The target is a helix-turn-helix transcriptional regulator from Actinomycetes.

Target sequence: MRLSQTETWLPQPDLARVDVGTVLQALSDPVRLRIVRLLDATGEGSCTTLDVPVKHSTVSHHLRTLRESGVLATRLVGNTRLSRLRKDELERRFPGLLTSVLAATPPVATPEPA

Starting nanobody, numbered sequentially along its chain: QVQLVESGGGLVQAGDSLRLSCAASGRTDIVLAFAWFRQAPGKEREFVAAIFWYGDRTYYADSVRGRFTISKDNAKNTVNLRMNSLKSEDTAIYYCAASTTVTISKISKPEEYDYWGQGTQVTVSS

Modelled complex:
């Protein structure tokens, strides 16, 4: 296994200080909810790897909104921003919240035939 | 750069099981997904299975679904393919591949994979 020894994480809130309403508001946007479902499926992603029907700059704005609400964390690796859900932390802070939201939404895209 | 080395291939009888392993090294911290592809003589490479490195989602070609299982060990930087109920049509060179950019919709597309191993031969005799 090799992880970056110099990983830099962008600022994110302490979830103990985040209200559930803040998380719900962040998840209410259709594009942000799709981003969360994609990250749940892939584990990690960037504005260029997340398949959503908006421009990369709009994806970047949504990723920042999700980070500032406490839903995801973003690490810098060179010039690339890689985001992942704060899944274990969200479950500890808000038991069952993320799981229920994801269960209530349609699955993300299926692979194209080979 | 990411380096991939496959192992575990060999000659087996139809109905047997075999386990392939792919050891990854280098810049694995930026890899999004790993996949197995295979290529039989005179044929195009075809998708076998894929797994997201930091997620738990897996994908399989219809021809192997239910018989093959892809798995990973992030601590050991390995991706495995357990192949059960092998058939003569599974005979091929099996390649491990890695992508830093692949999306779910393109997970089966070989052109989306940046790094490839040398391959390991699997031969299934009837």
């Amino acid at each position: 296994m090799r992880l970056s020894q110099t990983e830099t994480w962008l600022p994110q809130p302490d979830l103990a200080r985040v209200d559930v309403g803040t998380v719900l508001q962040a998840l209410s946007d259709p594009v942000r909810l799709r981003i969360v479902r994609l990250l749940d499926a892939t584990g990690e992603g960037s504005c260029t790897t997340l398949d959503v029907p908006v421009k990369h700059s709009t994806v970047s704005h949504h990723l920042r909104t999700l980070r500032e609400s406490g839903v995801l964390a973003t690490r810098l690796v060179g010039n690339t921003r890689l985001s992942r859900l704060r899944k274990d932390e969200l479950e500890r802070r808000f038991p069952g919240l993320l799981t229920s939201v994801l269960a209530a939404t349609p699955p993300v895209a299926t692979p194209e035939p080979a | 750069q990411v380096q991939l080395v496959e192992s575990g291939g060999g000659l087996v009888q139809a109905g047997d099981s075999l386990r392939l392993s792919c050891a990854a090294s280098g810049r694995t911290d930026i890899v999004l997904a790993f996949a197995w592809f295979r290529q039989a003589p005179g044929k195009e490479r075809e998708f076998v299975a894929a797994i997201f490195w930091y997620g738990d989602r897996t994908y399989y070609a219809d021809s192997v679904r239910g018989r093959f299982t892809i798995s990973k060990d992030n601590a050991k930087n390995t991706v495995n393919l357990r192949m059960n109920s092998l058939k003569s049509e599974d005979t091929a060179i099996y390649y491990c591949a890695a992508s830093t950019t692949v999306t779910i919709s393109k997970i089966s597309k070989p052109e989306e994979y940046d790094y490839w191993g040398q391959g390991t031969q699997v031969t299934v005799s009837s």

Every structure and change in binding described here is a computed prediction, not a measurement.

## Trial 1

In the binder's CDR2 loop, Phe52 rests against target Thr42, and Tyr59 against target Pro111. What happens with tyrosine in place of Phe52 and alanine in place of Tyr59?

Prediction: The variant scores far below the starting design, which remains the incumbent. No reliable binding arrangement emerges, so the cause is uncertain. The added hydroxyl may fit poorly beside Thr42, or alanine may leave Pro111 uncovered.

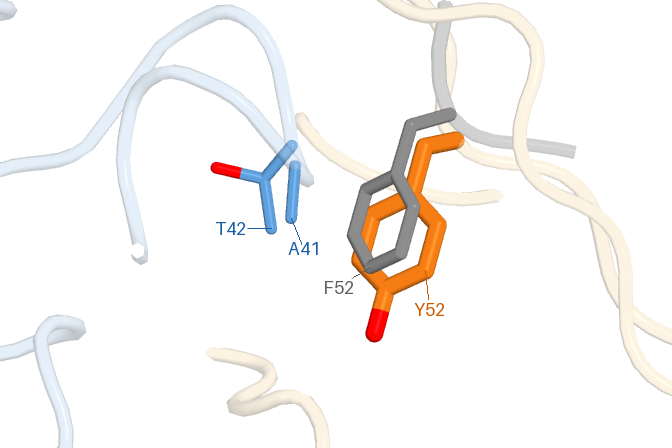
Tyrosine in place of Phe52, near target Ala41 and Thr42, with the old side chain gray, the new one orange and target residues blue. In every panel, a dashed line is a polar contact in that particular model; the description keeps to bonds found in a majority of the models.

## Trial 2

Binder Gly26 has no steady partner, Ile30 touches target Val77, and Ser105 shares a backbone hydrogen bond with target Glu112. How does the binder fare with serine in place of Gly26, threonine in place of Ile30 and asparagine in place of Ser105?

Prediction: These mutations are predicted to impair binding greatly and are dropped. The complex is too uncertain for contacts to explain the loss.

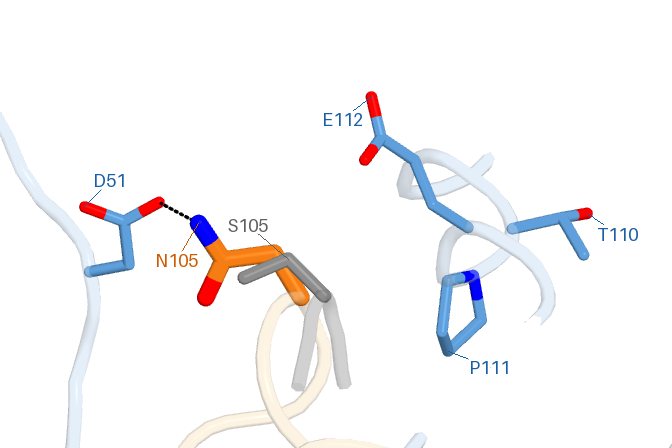
Asparagine in place of Ser105, near target Asp51 and Glu112.

## Trial 3

Binder Leu32 lies against target Thr49, Asp56 grazes target Asp40 and Ala41, and Ser105 bonds to the target backbone. What comes of threonine in place of Leu32, arginine in place of Asp56 and alanine in place of Ser105?

Prediction: The incumbent stays, as this design scores far below it and has no dependable placement. Threonine may be too short to reproduce leucine's packing, though either other mutation could be responsible.

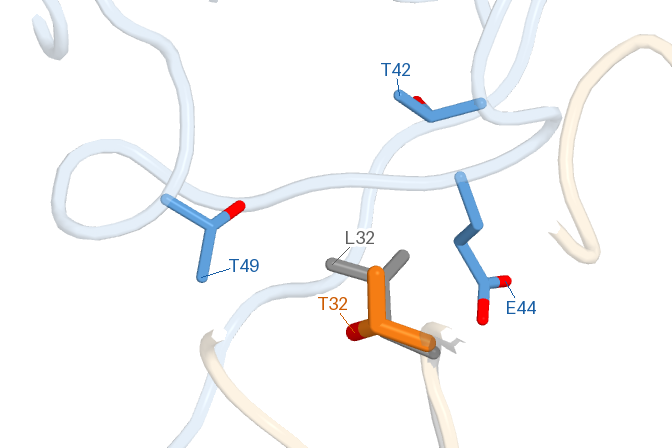
Threonine in place of Leu32, overlaid on the incumbent's pose near target Thr42, Glu44 and Thr49.

## Trial 4

Binder Arg57 contacts target Ala41, while Ile107 in CDR3 meets target Pro111. What is the effect of methionine in place of Arg57 and tyrosine in place of Ile107?

Prediction: The pair is predicted to impair binding severely and is set aside. Without a trustworthy complex, one can only suggest that a tyrosine ring suits the space beside Pro111 less well than compact isoleucine.

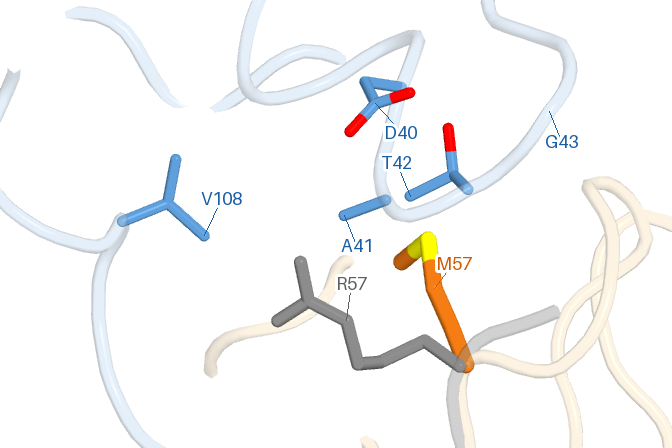
Methionine in place of Arg57, overlaid on the incumbent's pose near target Ala41 and Val108.

## Trial 5

Binder Arg27 just brushes target Val77, and Tyr59 leans on target Pro111. What should we expect from serine in place of Arg27 and asparagine in place of Tyr59?

Prediction: The variant scores below the incumbent and is not kept. Ser27 finds no lasting partner, and Asn59 still reaches Pro111, but binder Ser105 and Lys106 lose their hold on target Glu112. An aromatic ring against the proline may help position this stretch of the target's C-terminal tail.

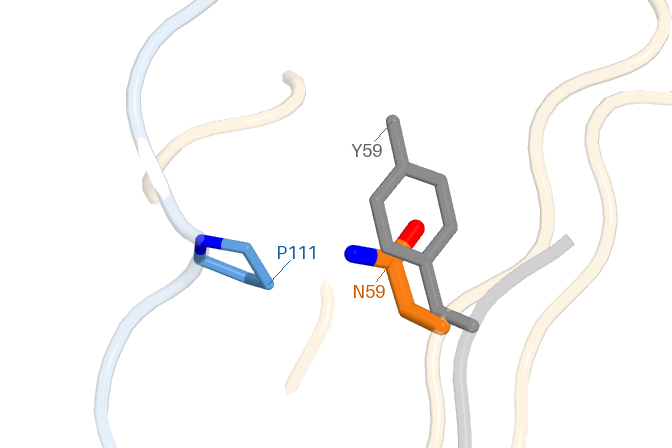
Asparagine in place of Tyr59, beside target Pro111.

## Trial 6

Binder Ser105 and Ile107 meet the target's tail at Glu112 and Pro111, respectively. How does the interface respond to arginine in place of Ser105 and tyrosine in place of Ile107?

Prediction: This design scores far below the incumbent, which stands, and its position on the target is unresolved. Tyr107 also appears in trial 4, making it a suspect, although neither trial isolates it.

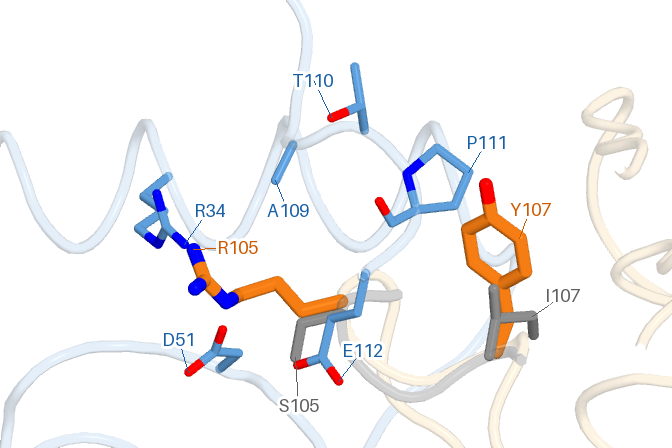
Arginine in place of Ser105 and tyrosine in place of Ile107, near target Asp51, Pro111 and Glu112.

## Trial 7

Binder Thr101 makes only glancing contact with target Thr49, and Ser105 pairs with the backbone of target Glu112. What follows from isoleucine in place of Thr101 and tyrosine in place of Ser105?

Prediction: Together they are predicted to impair binding sharply, so neither is retained. No credible arrangement shows why, though the extra bulk might distort CDR3.

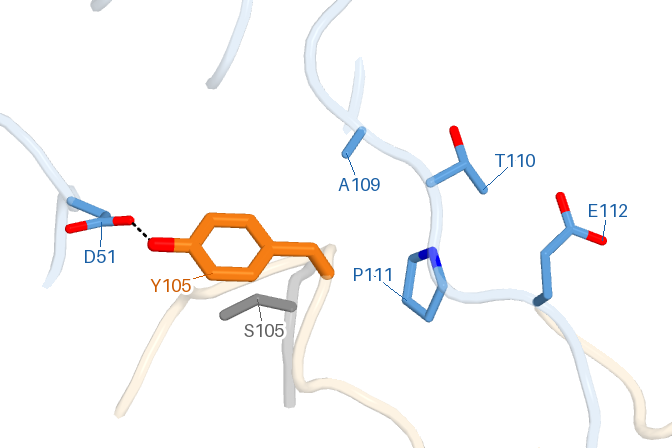
Tyrosine in place of Ser105, near target Asp51 and Glu112.

## Trial 8

Binder Tyr54 covers target Gly43 and Glu44, Ile104 spans target Thr42 and Pro111, and Ser105 bonds to target Glu112. What about alanine in place of Tyr54, leucine in place of Ile104 and alanine in place of Ser105?

Prediction: The result scores far below the incumbent and is discarded. The binder cannot be placed reliably. Removing a ring and shifting a side-chain branch could both loosen packing, but their effects cannot be separated.

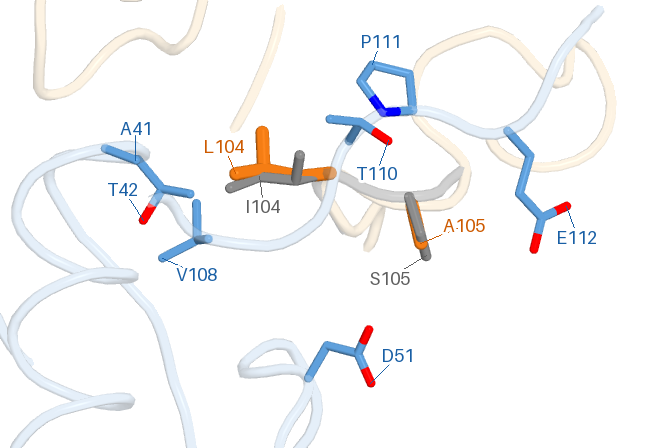
Leucine in place of Ile104 and alanine in place of Ser105, overlaid on the incumbent's pose near target Thr42, Pro111 and Glu112.

## Trial 9

Binder Tyr54 sits over target Gly43 and Glu44, while Ser105 holds target Glu112 through its backbone. What happens with arginine in place of both Tyr54 and Ser105?

Prediction: The pair is predicted to improve binding greatly, and this design becomes the incumbent. Arg54 preserves the packing and adds a salt bridge to Glu44, despite lying near target Arg75 and Arg84. Arg105 keeps the backbone bond and forms a salt bridge with target Asp51. Binder Leu32 also gains contact with Glu44, while Lys109 slips off Glu112.

Long, positive side chains reaching acidic partners probably explain the gain, though neither mutation can take sole credit. Arg105 is evidently acceptable here, which deepens the suspicion of Tyr107 in trial 6.

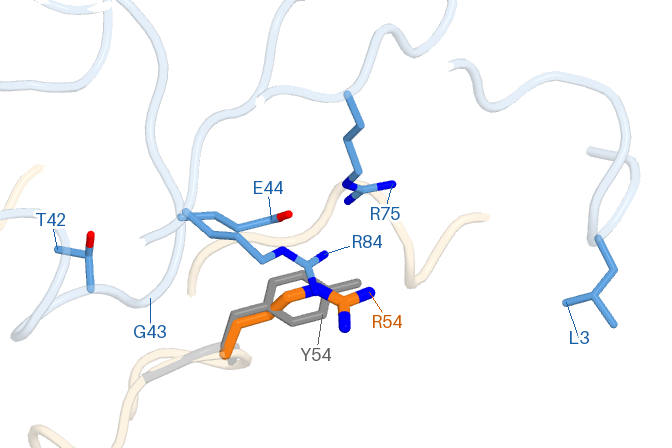
Arginine in place of Tyr54, near target Gly43, Glu44, Arg75 and Arg84.

## Trial 10

Binder Arg27 skims target Val77, the Asp29 backbone bonds to target Arg75, and Arg105 engages target Asp51 and Glu112. Where do proline in place of Arg27, glutamate in place of Asp29 and tyrosine in place of Arg105 leave the design?

Prediction: It scores far below the incumbent, which is retained. Glu29 keeps the backbone bond, and Pro27 has no stable contact. Tyr105 hydrogen-bonds to target Arg34 and touches target Asp51 and Val108, but the salt bridge and Glu112 backbone bond disappear, along with neighboring contacts to the tail. The ring's new interactions probably do not repay those losses.

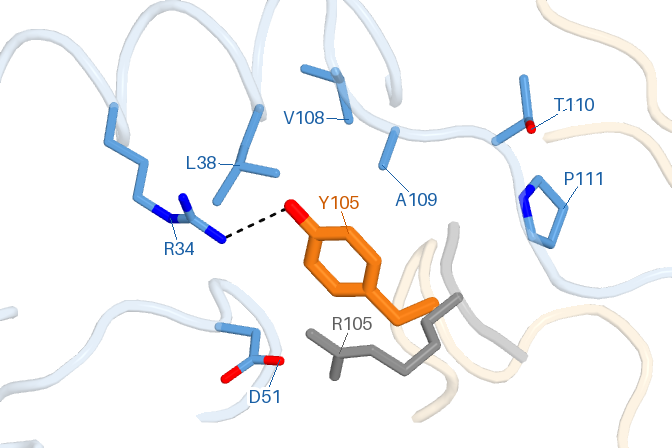
Tyrosine in place of Arg105, near target Arg34, Asp51 and Val108.

## Trial 11

Binder Arg57 touches target Ala41, Thr103 touches target Thr49, and Arg105 links target Asp51 and Glu112. What results from lysine in place of Arg57, serine in place of Thr103 and threonine in place of Arg105?

Prediction: The set is predicted to impair binding, leaving the incumbent unchanged. Ser103 and Thr105 both hydrogen-bond to Asp51, but the salt bridge is gone, Lys57 scarcely reaches Ala41, and binder Ile104 leaves target Pro111. Neutral hydrogen bonds may not make up for lost charge pairing and packing.

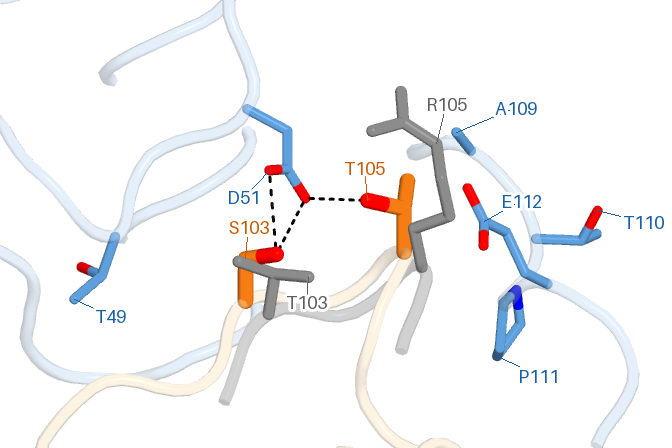
Threonine in place of Arg105 and serine in place of Thr103, near target Thr49, Asp51 and Glu112.

## Trial 12

Binder Arg57 meets target Ala41, Ile107 meets target Pro111, and Lys109 bonds to the backbone of target Pro113. What do glutamine in place of Arg57, tyrosine in place of Ile107 and valine in place of Lys109 do?

Prediction: They are predicted to impair binding substantially and are not carried forward. Gln57 and Tyr107 keep the old partners, but valine's side chain cannot donate a hydrogen bond and loses steady contact. Binder Arg105 also loses its backbone bond to target Glu112, suggesting a wider loosening along the tail.

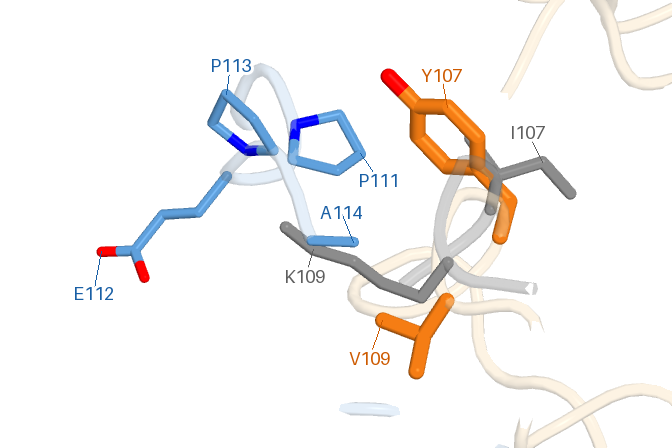
Tyrosine in place of Ile107 and valine in place of Lys109, beside target Pro111 through Ala114.

## Trial 13

Binder Arg27 lightly touches target Val77, Leu32 nestles against target Glu44 and Thr49, and Arg105 holds target Asp51 and Glu112. How do leucine in place of Arg27, asparagine in place of Leu32 and tyrosine in place of Arg105 compare?

Prediction: The variant scores far below the incumbent and is abandoned. Its binding mode is unclear, but tyrosine cannot supply arginine's salt bridge, and polar asparagine may be a poor substitute for leucine's packing.

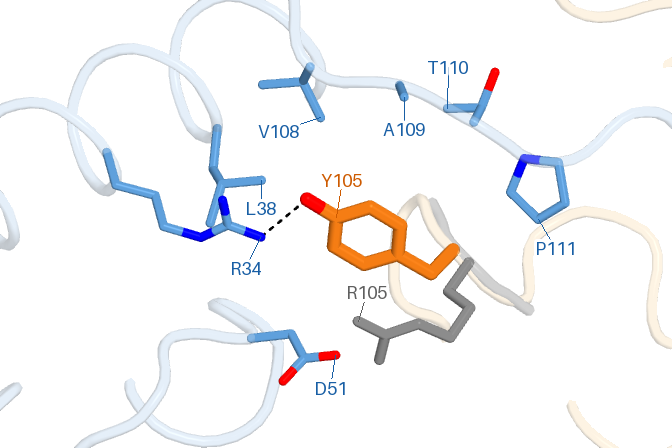
Tyrosine in place of Arg105, near target Arg34, Leu38 and Asp51.

## Trial 14

Binder Arg54 pairs with target Glu44, and Gly55 shares a backbone hydrogen bond with target Thr42. What changes with serine in place of Arg54 and phenylalanine in place of Gly55?

Prediction: The mutations are predicted to impair binding heavily, so the incumbent holds. No convincing complex forms. Serine gives up the positive charge, and phenylalanine may resist a loop shape that glycine adopts easily.

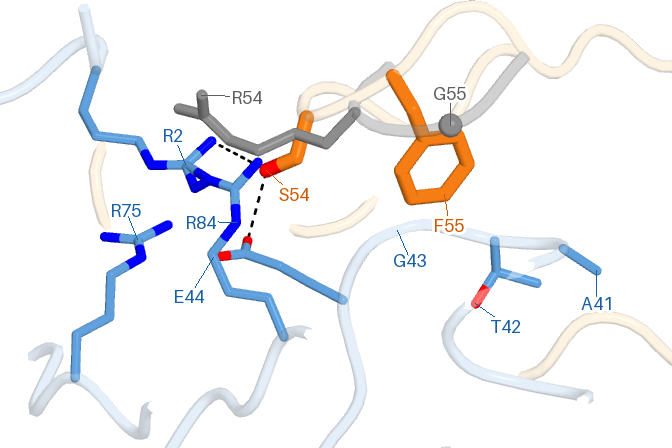
Serine in place of Arg54 and phenylalanine in place of Gly55, near target Thr42, Gly43 and Glu44.

## Trial 15

The backbone of binder Asp29 bonds to target Arg75, Ile30 rests on target Val77, and Arg57 on target Ala41. What is the outcome with asparagine in place of Asp29, serine in place of Ile30 and tryptophan in place of Arg57?

Prediction: This design scores above the incumbent and replaces it. Asn29 and Ser30 preserve the earlier contacts. Trp57 lies against target Ala41, Val108 and Pro111, and both it and binder Asp56 gain backbone bonds to Ala41, although Ile104 and Lys106 give up some contact with the tail. The broad indole ring plausibly helps by joining nonpolar patches, but the CDR1 mutations may contribute too.

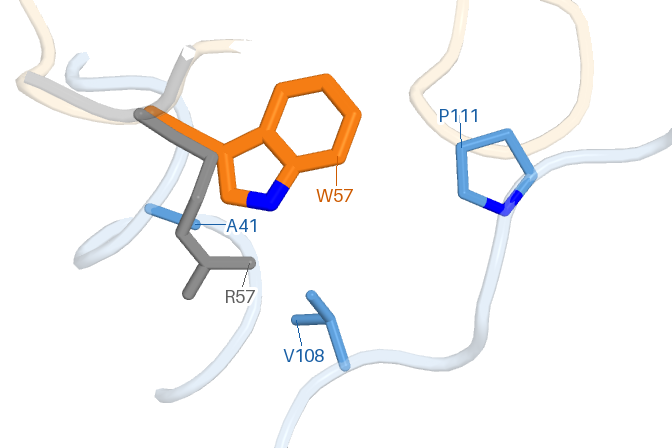
Tryptophan in place of Arg57, near target Ala41, Val108 and Pro111.

## Trial 16

Binder Gly55 bonds to the backbone of target Thr42, and Ser108 to the backbones of target Glu112 and Ala114. What might arginine in place of Gly55 and threonine in place of Ser108 bring?

Prediction: The pair is predicted to impair binding greatly and is dropped. Arg55 gains a salt bridge to target Asp40 but approaches positively charged target Lys87. CDR2 loses its backbone bonds to target Ala41 and Thr42, and Thr108 lacks the bond to Ala114. The close backbone fit seems to matter more than an extra charge pair.

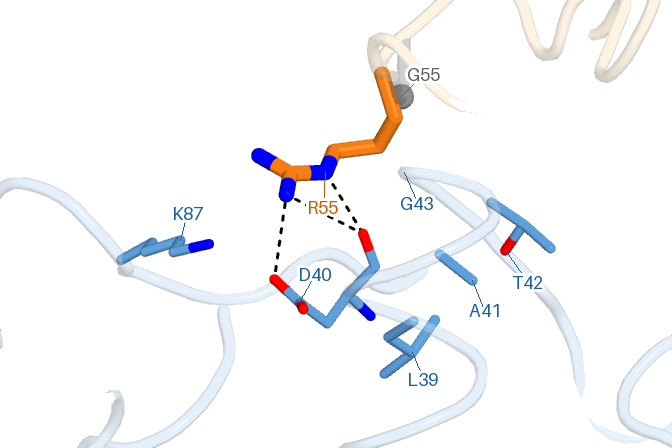
Arginine in place of Gly55, near target Asp40, Thr42 and Lys87.

## Trial 17

In the incumbent, neither Arg27 nor the binder's own Glu112 makes lasting contact with the target. What happens with isoleucine in place of Arg27 and glutamine in place of Glu112?

Prediction: These mutations are predicted to improve binding, and both enter the new incumbent. Ile27 settles against target Gln5, while Gln112 still has no steady partner. The added packing may explain the gain, though an indirect effect of removing either charge is also possible.

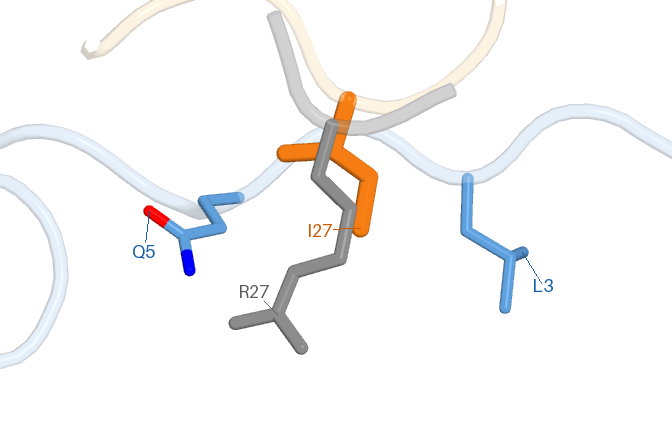
Isoleucine in place of Arg27, near target Leu3 and Gln5.

## Trial 18

Binder Asp56 now only grazes target Ala41, and Tyr59 still lies against target Pro111. How does the design fare with tryptophan in place of Asp56 and leucine in place of Tyr59?

Prediction: It scores below the incumbent and is not adopted. Trp56 adds hydrogen bonds to target Asp40 and Ala41, and Leu59 reaches Pro111. However, binder Ile107 leaves that proline, and Ser108 loses its bond to target Ala114. As in trial 5, replacing Tyr59 accompanies lost tail contacts, hinting that its ring supports them.

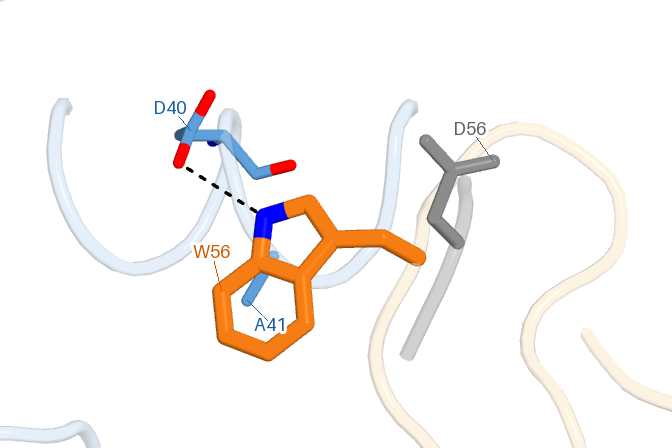
Tryptophan in place of Asp56, beside target Asp40 and Ala41.

## Trial 19

Binder Arg54 forms a salt bridge with target Glu44, and Arg105 now does so with both target Asp51 and Glu112. What comes of lysine in place of Arg54 and threonine in place of Arg105?

Prediction: The combination is predicted to impair binding, and the incumbent stays. Lys54 reproduces arginine's contacts. Thr105 hydrogen-bonds to both partners but cannot form salt bridges, and binder Ser108 loses its bond to target Ala114. Lost charge at position 105 is the likelier cause, consistent with trial 11.

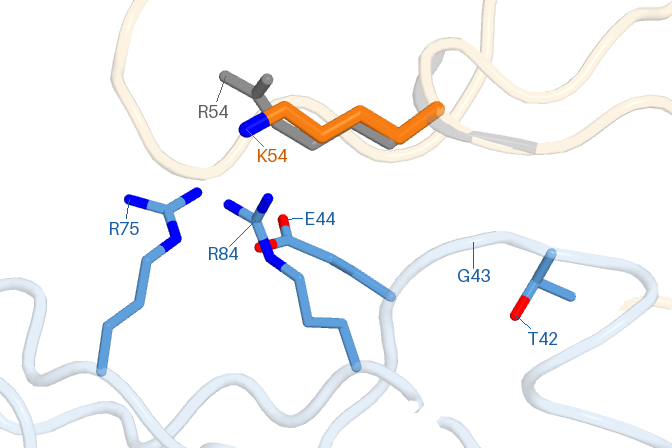
Lysine in place of Arg54, near target Glu44, Arg75 and Arg84.

## What the target wants

The best design is the incumbent from trial 17, which scores far above the start: QVQLVESGGGLVQAGDSLRLSCAASGITNSVLAFAWFRQAPGKEREFVAAIFWRGDWTYYADSVRGRFTISKDNAKNTVNLRMNSLKSEDTAIYYCAASTTVTIRKISKPEQYDYWGQGTQVTVSS

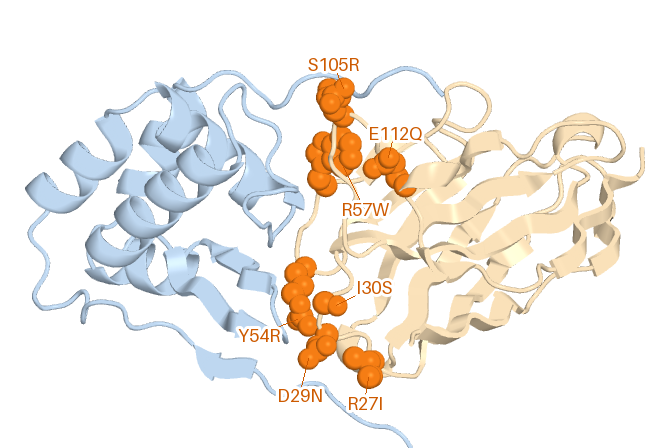
The whole final complex, with the target pale blue, the binder pale orange and side chains that differ from the start as orange spheres.

This binder carries Ile27, Asn29, Ser30, Arg54, Trp57, Arg105 and Gln112. All arrive in combinations, so their individual roles are inferred.

The predictions favor long, positive side chains at binder positions 54 and 105, the first facing target Glu44 and the second target Asp51 and Glu112. They also favor aromatic and aliphatic packing: binder Trp57, Tyr59 and Ile107 around target Pro111, Phe52 and Ile104 against target Thr42, and Leu32 against target Glu44 and Thr49. Nonpolar Ile27 may extend the interface to target Gln5.

Hydrogen bonds to the target backbone appear important too. The favored design keeps glycine at binder position 55, where CDR2 runs along target Ala41 and Thr42, and holds the tail through the Arg105 backbone and the polar side chains of Ser108 and Lys109.

The predictions disfavor designs with a bulky residue at binder position 55, tyrosine at 105 or 107, a small polar residue at 32, or no aromatic ring at 59. New contacts tend not to pay when they cost the salt bridges at 105 or the close backbone fit.